The target is a YCII-related domain-containing protein from Pseudomonadota.

Target sequence: MRWVAIFEPMPQMHAIREQFEPAHLAYLRANQKEILLAGGLRENESAPFGGGLWVLAEMSKARAVELVEQDPYFIHSKRGYKLLQWGKALQEISVTL

Starting antibody Fv, numbered sequentially along each chain: VH: QVQLVQSGAEVKKPGSSVKVSCKASGGSFSGHRLSWVRQAPGQGLEWMGWILAFIGMTNYAQKFQGRVIITADESSNTAYMELNSLKSEDTAVYYCAKFGGPVSADSGDHILGALDIWGQGTMVTVSS VL: DIVLTQTPLSLPVSLGDQASISCRSSQSLVSSNGTTYLHWYLQKPGQSPKLLIYKASNRLSGVPDRFSGSGSGTDFTLKISRVEAEDLGVYFCSQDLQSPPITFGAGTKLELK

A model of the two together, with the target as the first chain:
């Protein structure tokens, strides 16, 4: 079963992104077989990206937590997150983003 | 279980440099951060920096910024700490220490923020 | 930097005594994720430090249940219900809420009277 990580918005994330985005992107790239999708979340076009969403491959809960908490953004923010199992509703349909 | 074995004691003159090695056996350190911590004789513990080796990311304590270089060679499972411009105040035991991992496969509990496994320490003496 | 203040710096005991060691942080060690980022280490004479308690109150596997950690926010306590000879040494609290830098308390030496 795959996991979804939903990251809580945090006011200081702007500063953390400015400082650590290159390391964060390197981290995502190095783990791209396990972190299948990653992106920022914002309320609307006028709001900054404060949150984030990851879709993880099939793995143990322990591995999912490791991936989240070794991310440079997490190490420097200690931000809240939810880690939930998710199921694909239409299993026969493939989607490219 | 991972074990960390450090290089032997060194005696150095002021103004020189030292490079201490830390070799992992029984596993790899490249998934978790590795820290260097020092302890002057009769004193407490002082964190110097850590490396996340597989992306080459380092973070240093401000006190050591510009004097310390932490590196890793993943092919040999060995990390290094180089301290430059040595002073007598740098006389200490230098430890490498690995951040821990998950407590169990099914829980979210972990020790990723704590130093679980420590090397035996390397005494560095700086004297004229 | 987050300062950790340990008291007492020296704690003389007899074997079988209860011991209590305090660690006070200059700011809260609880993050917005609800986790407390305080840890306890024991350094026995001539040895490297060893992790005892992580996240304020969790014993590492193999640590005897006579050790207990408690506290939240800025005030933390390590208790030993009955001191044994193998418990003698220096106890350090440490935080990783901010990293860099990880910081340590100055240590509490648990020693025989």
């Amino acid at each position: 079963m795959r996991w979804v990580a939903i990251f809580e918005p945090m006011p200081q994330m702007h500063a953390i992104r400015e400082q650590f985005e290159p390391a964060h992107l390197a981290y995502l790239r190095a783990n791209q077989k396990e972190i299948l999708l990653a992106g920022g979340l914002r309320e609307n076009e006028s709001a900054p990206f404060g949150g984030g969403l990851w879709v993880l491959a099939e793995m143990s809960k322990a591995r999912a937590v490791e991936l989240v908490e070794q991310d440079p953004y997490f190490i420097h923010s200690k931000r809240g997150y939810k880690l939930l199992q998710w199921g694909k509703a239409l299993q026969e349909i493939s989607v490219t983003l | 279980q991972v074990q960390l074995v450090q290089s032997g004691a060194e005696v150095k003159k002021p103004g020189s440099s030292v490079k201490v090695s830390c070799k992992a056996s029984g596993g790899s350190f490249s998934g978790h951060r590795l820290s260097w911590v020092r302890q002057a004789p009769g004193q407490g513990l002082e964190w110097m920096g850590w490396i996340l080796a597989f992306i080459g990311m380092t973070n240093y304590a401000q006190k050591f910024q510009g004097r310390v270089i932490i590196t890793a060679d993943e092919s040999s499972n060995t990390a290094y700490m180089e301290l430059n411009s040595l002073k007598s105040e740098d006389t200490a035991v230098y430890y490498c220490a690995k951040f821990g991992g998950p407590v169990s496969a099914d829980s979210g509990d972990h020790i990723l923020g704590a130093l679980d496994i420590w090397g035996q320490g390397t005494m560095v003496t700086v004297s004229s | 930097d987050i300062v950790l203040t340990q008291t007492p710096l020296s704690l003389p005991v007899s074997l079988g005594d209860q011991a209590s060691i305090s660690c006070r942080s200059s700011q809260s060690l609880v993050s917005s994720n609800g986790t407390t980022y305080l840890h306890w280490y024991l350094q026995k004479p001539g040895q490297s430090p060893k992790l005892l308690i992580y996240k304020a109150s969790n014993r590492l596997s193999g640590v005897p249940d006579r050790f207990s950690g408690s506290g939240s926010g800025t005030d933390f306590t390590l208790k030993i219900s009955r001191v044994e000879a193998e418990d003698l040494g220096v106890y350090f609290c440490s935080q990783d809420l901010q990293s860099p830098p990880i910081t340590f308390g100055a240590g509490t030496k648990l020693e025989l009277k």

All structures and binding effects described here come from computational prediction, not from laboratory measurement.

The first design makes the swap heavy L52F in CDR-H2, where leucine only grazes target Q70. The predicted outcome is a gain in binding, and this design becomes the incumbent. Phenylalanine lies against both Y27 and Q70 of the target, suggesting that its broad ring fills space that leucine leaves open. Nearby, heavy F54 trades target Y27 for N31, and heavy W50 loses contact with target I75 and H76.

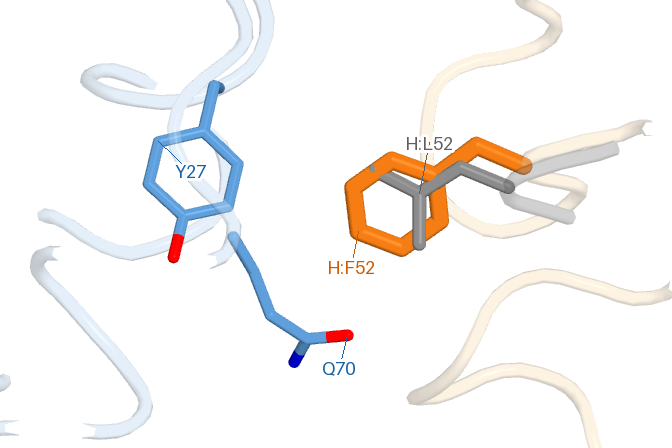
Heavy L52F beside target Y27 and Q70, with the old side chain in gray, the new one in orange and target residues in blue. In every panel, a dashed line is a polar contact in that particular model; the discussion ignores those that don't recur across predictions.

Next comes heavy F52Y, which adds a hydroxyl to the ring resting on target Y27 and Q70. Prediction places it below the incumbent, so phenylalanine stays. Tyrosine keeps those contacts and hydrogen-bonds to the Q70 backbone, but the bonds from heavy H32 to target E66 and from heavy A105 to target A62 disappear. Accommodating the hydroxyl may cost more than its bond repays.

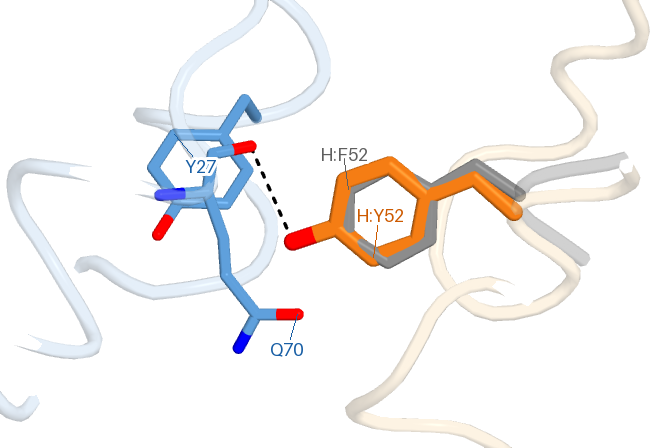
Heavy F52Y with target Y27 and Q70.

Light S99E, in CDR-L3, replaces a serine whose backbone hydrogen-bonds to target H76. It is predicted to improve binding, and it joins heavy F52 in the incumbent. Yet glutamate only brushes target I75, H76 and K78, and both the bond to H76 and the backbone bond from light L97 to target K78 are gone. The contacts do not explain the gain, though a negative charge near the lysine may help.

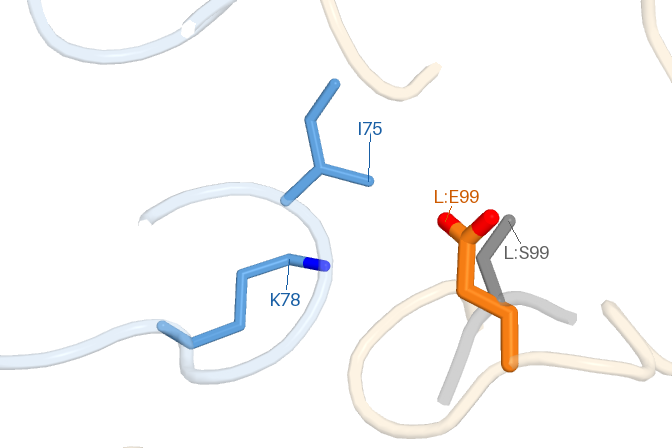
Light S99E with target I75 and K78.

Heavy F54Q changes a CDR-H2 ring that leans on target A30 and N31. With this swap, the target is predicted to find the antibody a tighter partner, and heavy Q54 is carried forward. Glutamine keeps the contact with A30 and adds a hydrogen bond to N31. A side chain with a nonpolar stem and an amide tip plausibly suits this mixed stretch of helix better than a purely hydrophobic ring.

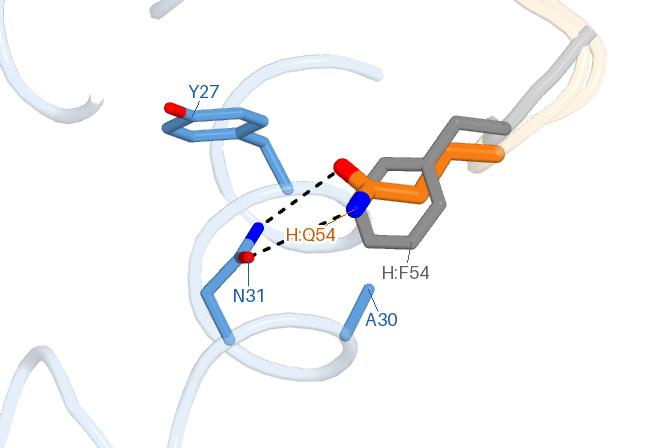
Heavy F54Q with target Y27, A30 and N31.

In CDR-H1, heavy G31Q puts a side chain on a glycine whose backbone hydrogen-bonds to target Q70. The modelled outcome is no real change in binding, and the incumbent stands. Glutamine makes the same backbone bond and adds no steady contact, so the main chain appears to do the work here.

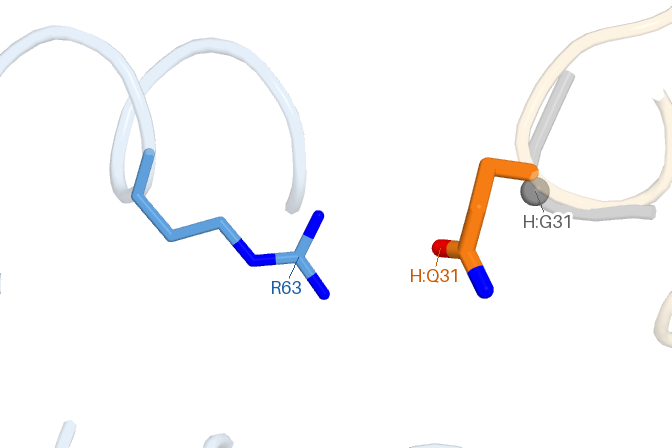
Heavy G31Q with target R63.

Light D96N removes the charge from a CDR-L3 residue that has a backbone hydrogen bond with target K78. The design is predicted to fall below the incumbent and is set aside. The bond survives, while light E99 gains a salt bridge to K78 and heavy N59 bonds to target H76. These contacts do not account for the loss. One possibility is that aspartate's charge matters near the lysine even without a direct salt bridge.

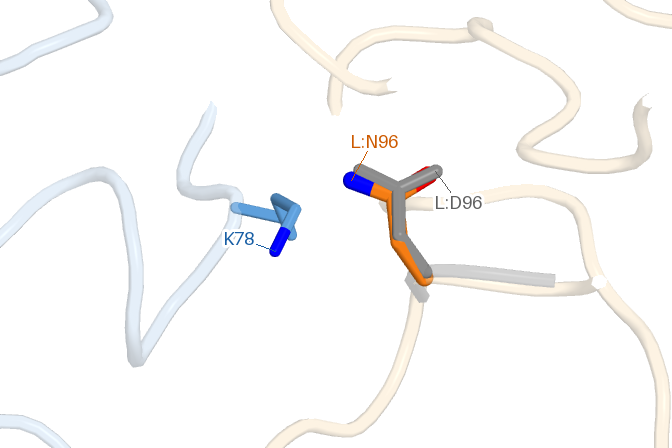
Light D96N with target K78.

Light N33M alters a CDR-L1 asparagine that hydrogen-bonds to the backbone of target K78. It is expected to make little difference to binding and is not kept. Methionine gives up the bond and settles against target G80 and Y81, apparently exchanging a polar interaction for packing of similar worth.

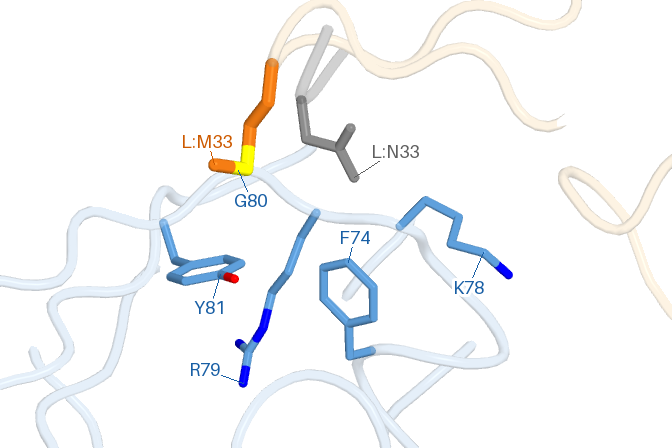
Light N33M with target F74, K78, R79, G80 and Y81.

Heavy G101S changes a CDR-H3 glycine in faint contact with target E66. The target is expected to find this design a looser partner, so glycine remains. Serine touches E66 just as faintly, while heavy L112 shifts from target E66 to E69. The loop may rely on glycine's small size or backbone freedom to seat itself on this helix.

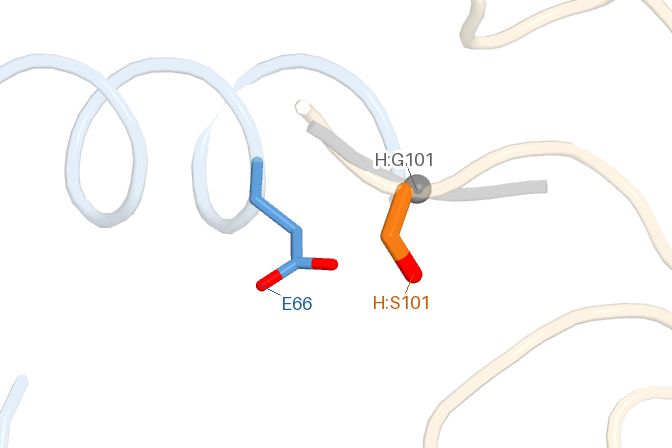
Heavy G101S with target E66.

Heavy F52Y now returns in the background of light E99 and heavy Q54, where the phenylalanine it replaces still lies against target Y27 and Q70. The predicted outcome is again a loss of binding, and the incumbent holds. Tyrosine keeps the same packing but this time forms no hydrogen bond. Both tyrosine designs suggest that a hydroxyl is unwelcome here, whether or not it finds a partner.

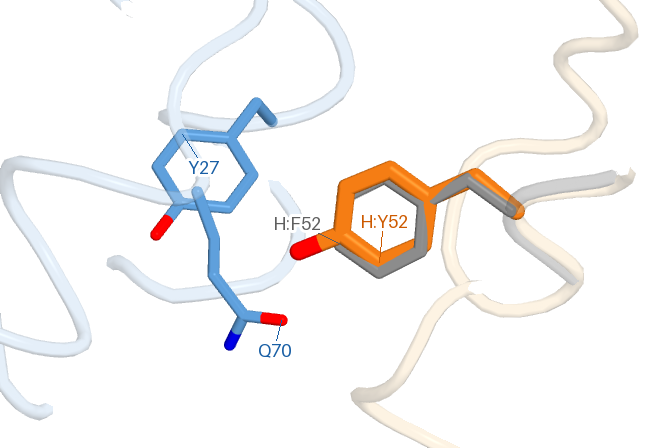
Heavy F52Y with target Y27 and Q70.

Heavy Q54P replaces the glutamine that touches target A30 and bonds to target N31. Prediction puts it behind the incumbent, which keeps glutamine. Proline makes no lasting contact with the target. Heavy F52 also loses target Q70, and heavy M57 loses target F20 and A23, although heavy W50 and H110 pick up contacts. Proline's constrained backbone may reshape CDR-H2, spreading the cost to its neighbours.

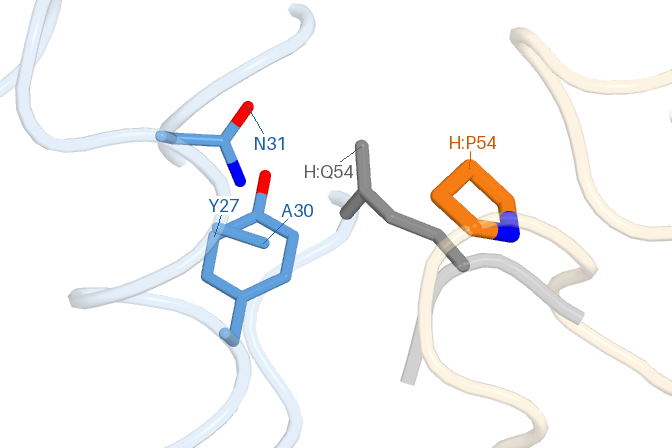
Heavy Q54P with target Y27, A30 and N31.

Heavy F52L restores the starting leucine in place of the ring that spans target Y27 and Q70. It is predicted to impair binding by a large margin and is dropped. Leucine reaches Y27 but lacks the packing with Q70, and gains elsewhere, including a salt bridge from light E99 to target K78, do not compensate. The ring seems to remain important after the other swaps.

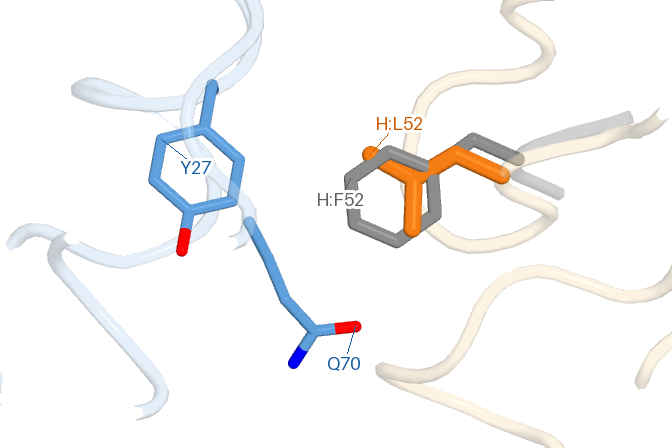
Heavy F52L with target Y27 and Q70.

Heavy M57L changes the CDR-H2 methionine nestled against target F20, A23 and P72. The target is predicted to find an essentially unchanged partner, and methionine is retained. The shorter, branched leucine keeps A23 and P72 but misses F20. This hydrophobic patch seems to accept either side chain, with the F20 contact dispensable.

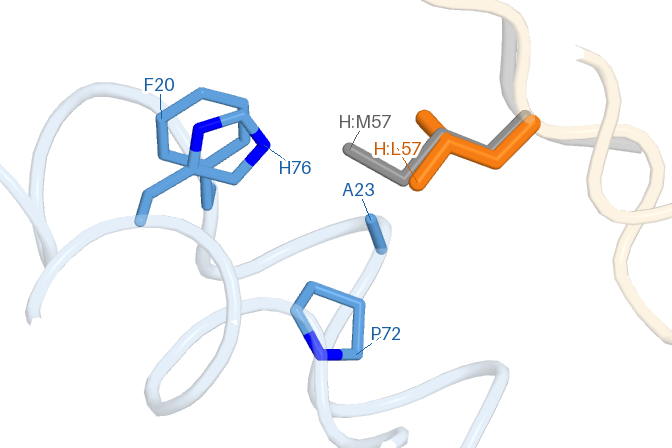
Heavy M57L with target F20, A23, P72 and H76.

Heavy F52S puts a small polar group where the ring meets target Y27 and Q70. The computed outcome is a loss of binding, leaving the incumbent in place. Serine holds no steady contact, while heavy W50 picks up target I75. Lost packing is the likely cause, though size cannot be the whole story: the drop is smaller than with leucine, which the contacts do not explain.

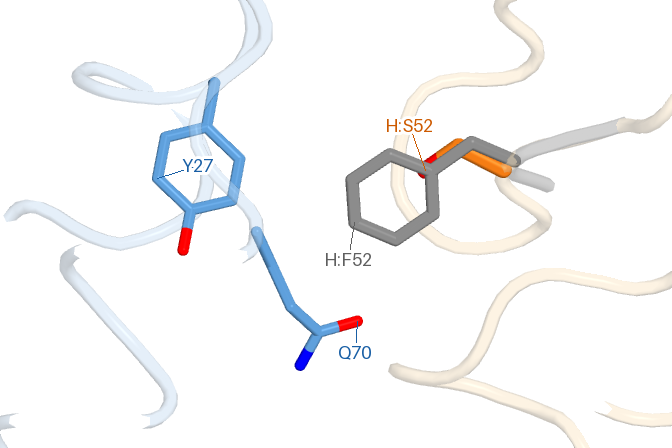
Heavy F52S with target Y27 and Q70.

In CDR-H3, heavy P102N replaces a proline seated against target A62 and E66. Modelling places it below the incumbent, so proline stays. Asparagine touches A62 and hydrogen-bonds to its backbone, but loses E66. The new bond seemingly cannot replace proline's packing, or perhaps the rigidity it gives the loop.

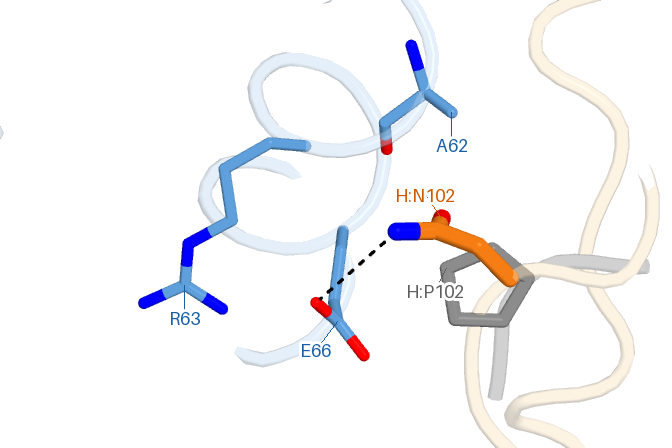
Heavy P102N with target A62, R63 and E66.

Light S32P changes a CDR-L1 serine that skims target K78, R79 and G80. It is predicted to leave binding about the same and is not adopted. Proline's glancing contacts extend to target M10 and S77, and light N33 gains packing and a backbone-to-backbone bond with target K78. This peripheral position appears to tolerate proline without profiting from it.

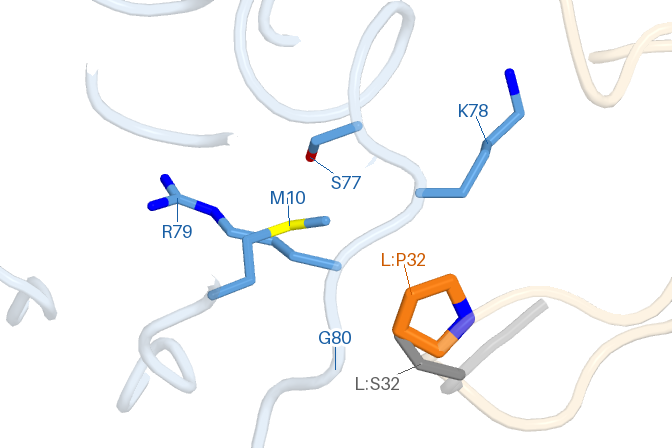
Light S32P with target M10, S77, K78, R79 and G80.

Heavy S107E adds a negative charge in CDR-H3, where serine lies at the fringe of target K61 and A62. The target is expected to find this a looser partner, and the incumbent is unchanged. Glutamate only grazes K61 and forms no salt bridge, while heavy H110 gains contact with target V65. The contacts offer no clear cause, but a nearby lysine evidently does not guarantee a benefit from an acid.

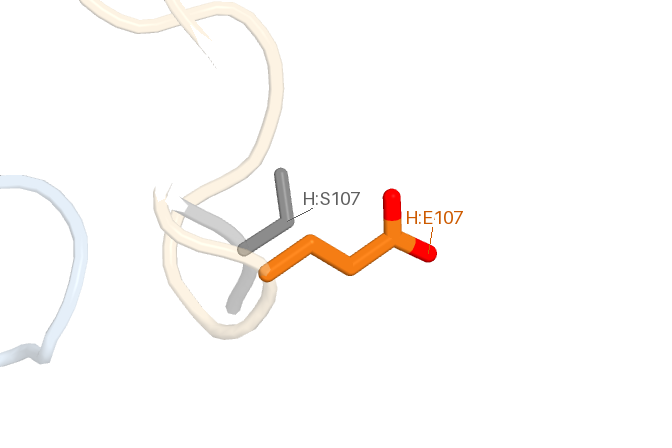
Heavy S107E, with no target residue close enough to be drawn.

Heavy R33Y replaces a CDR-H1 arginine that rests against target I75. The predicted outcome is a large loss of binding, and arginine is kept. Tyrosine touches target P72, I75 and H76 and hydrogen-bonds to H76. However, heavy H32 and H110 lose their bonds to target E66 and E69, and heavy M57 loses target A23. The rigid ring may gain its contacts by displacing the surrounding loops, and losing a positive charge opposite an acidic helix could add to the cost.

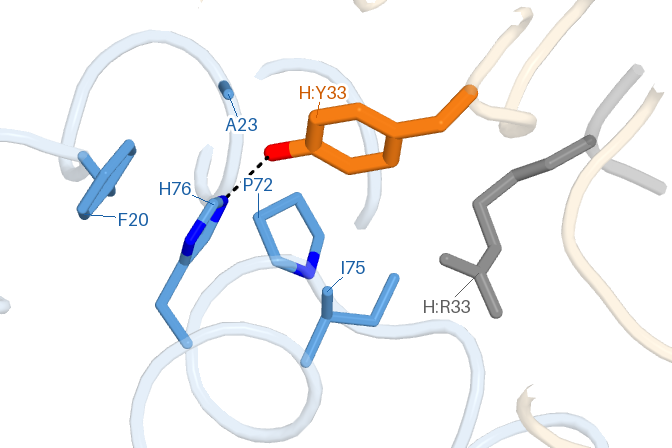
Heavy R33Y with target F20, A23, P72, I75 and H76.

The best design overall carries heavy L52F + light S99E + heavy F54Q. It is predicted to bind far better than the starting antibody, and its interface is modelled with confidence.

Final sequence: VH: QVQLVQSGAEVKKPGSSVKVSCKASGGSFSGHRLSWVRQAPGQGLEWMGWIFAQIGMTNYAQKFQGRVIITADESSNTAYMELNSLKSEDTAVYYCAKFGGPVSADSGDHILGALDIWGQGTMVTVSS VL: DIVLTQTPLSLPVSLGDQASISCRSSQSLVSSNGTTYLHWYLQKPGQSPKLLIYKASNRLSGVPDRFSGSGSGTDFTLKISRVEAEDLGVYFCSQDLQEPPITFGAGTKLELK

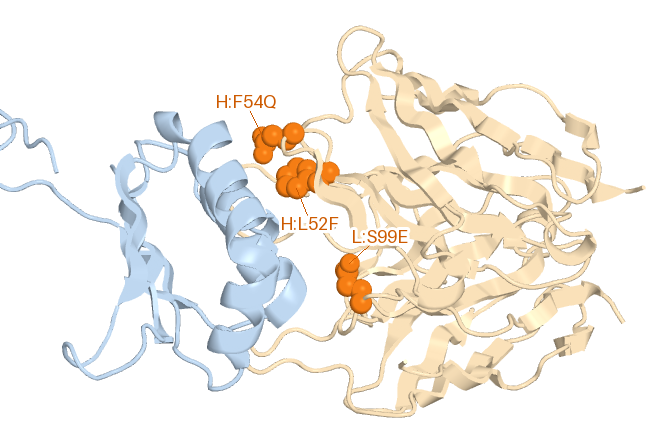
The final complex, with the target in pale blue, the antibody in pale orange and the side chains that differ from the start as orange spheres.

Against target Y27 and Q70, the predictions favor phenylalanine at heavy 52 over tyrosine, leucine and serine. They favor glutamine at heavy 54, where it can both touch target A30 and bond to N31. The patch around target A23 and P72 takes a hydrophobic side chain at heavy 57, either methionine or leucine, with heavy I55 alongside.

Along the target helix from A62 to Q70, the predictions favor keeping glycine at heavy 101 and proline at heavy 102. Heavy G31, H32 and H110 supply hydrogen bonds to this helix, and heavy L112 supplies packing. Beside target I75, arginine at heavy 33 is strongly preferred to tyrosine. The light chain gathers around target K78, where acidic residues at light 96 and 99 are favored, while the swaps tried at light 32 and 33 make little difference.

The predictions also argue against proline at heavy 54, glutamate at heavy 107, and choosing a swap merely because it adds a hydrogen bond. Such a bond accompanies a predicted gain with heavy Q54, where the surrounding contacts survive, but a predicted loss in the designs that give up established contacts to make it.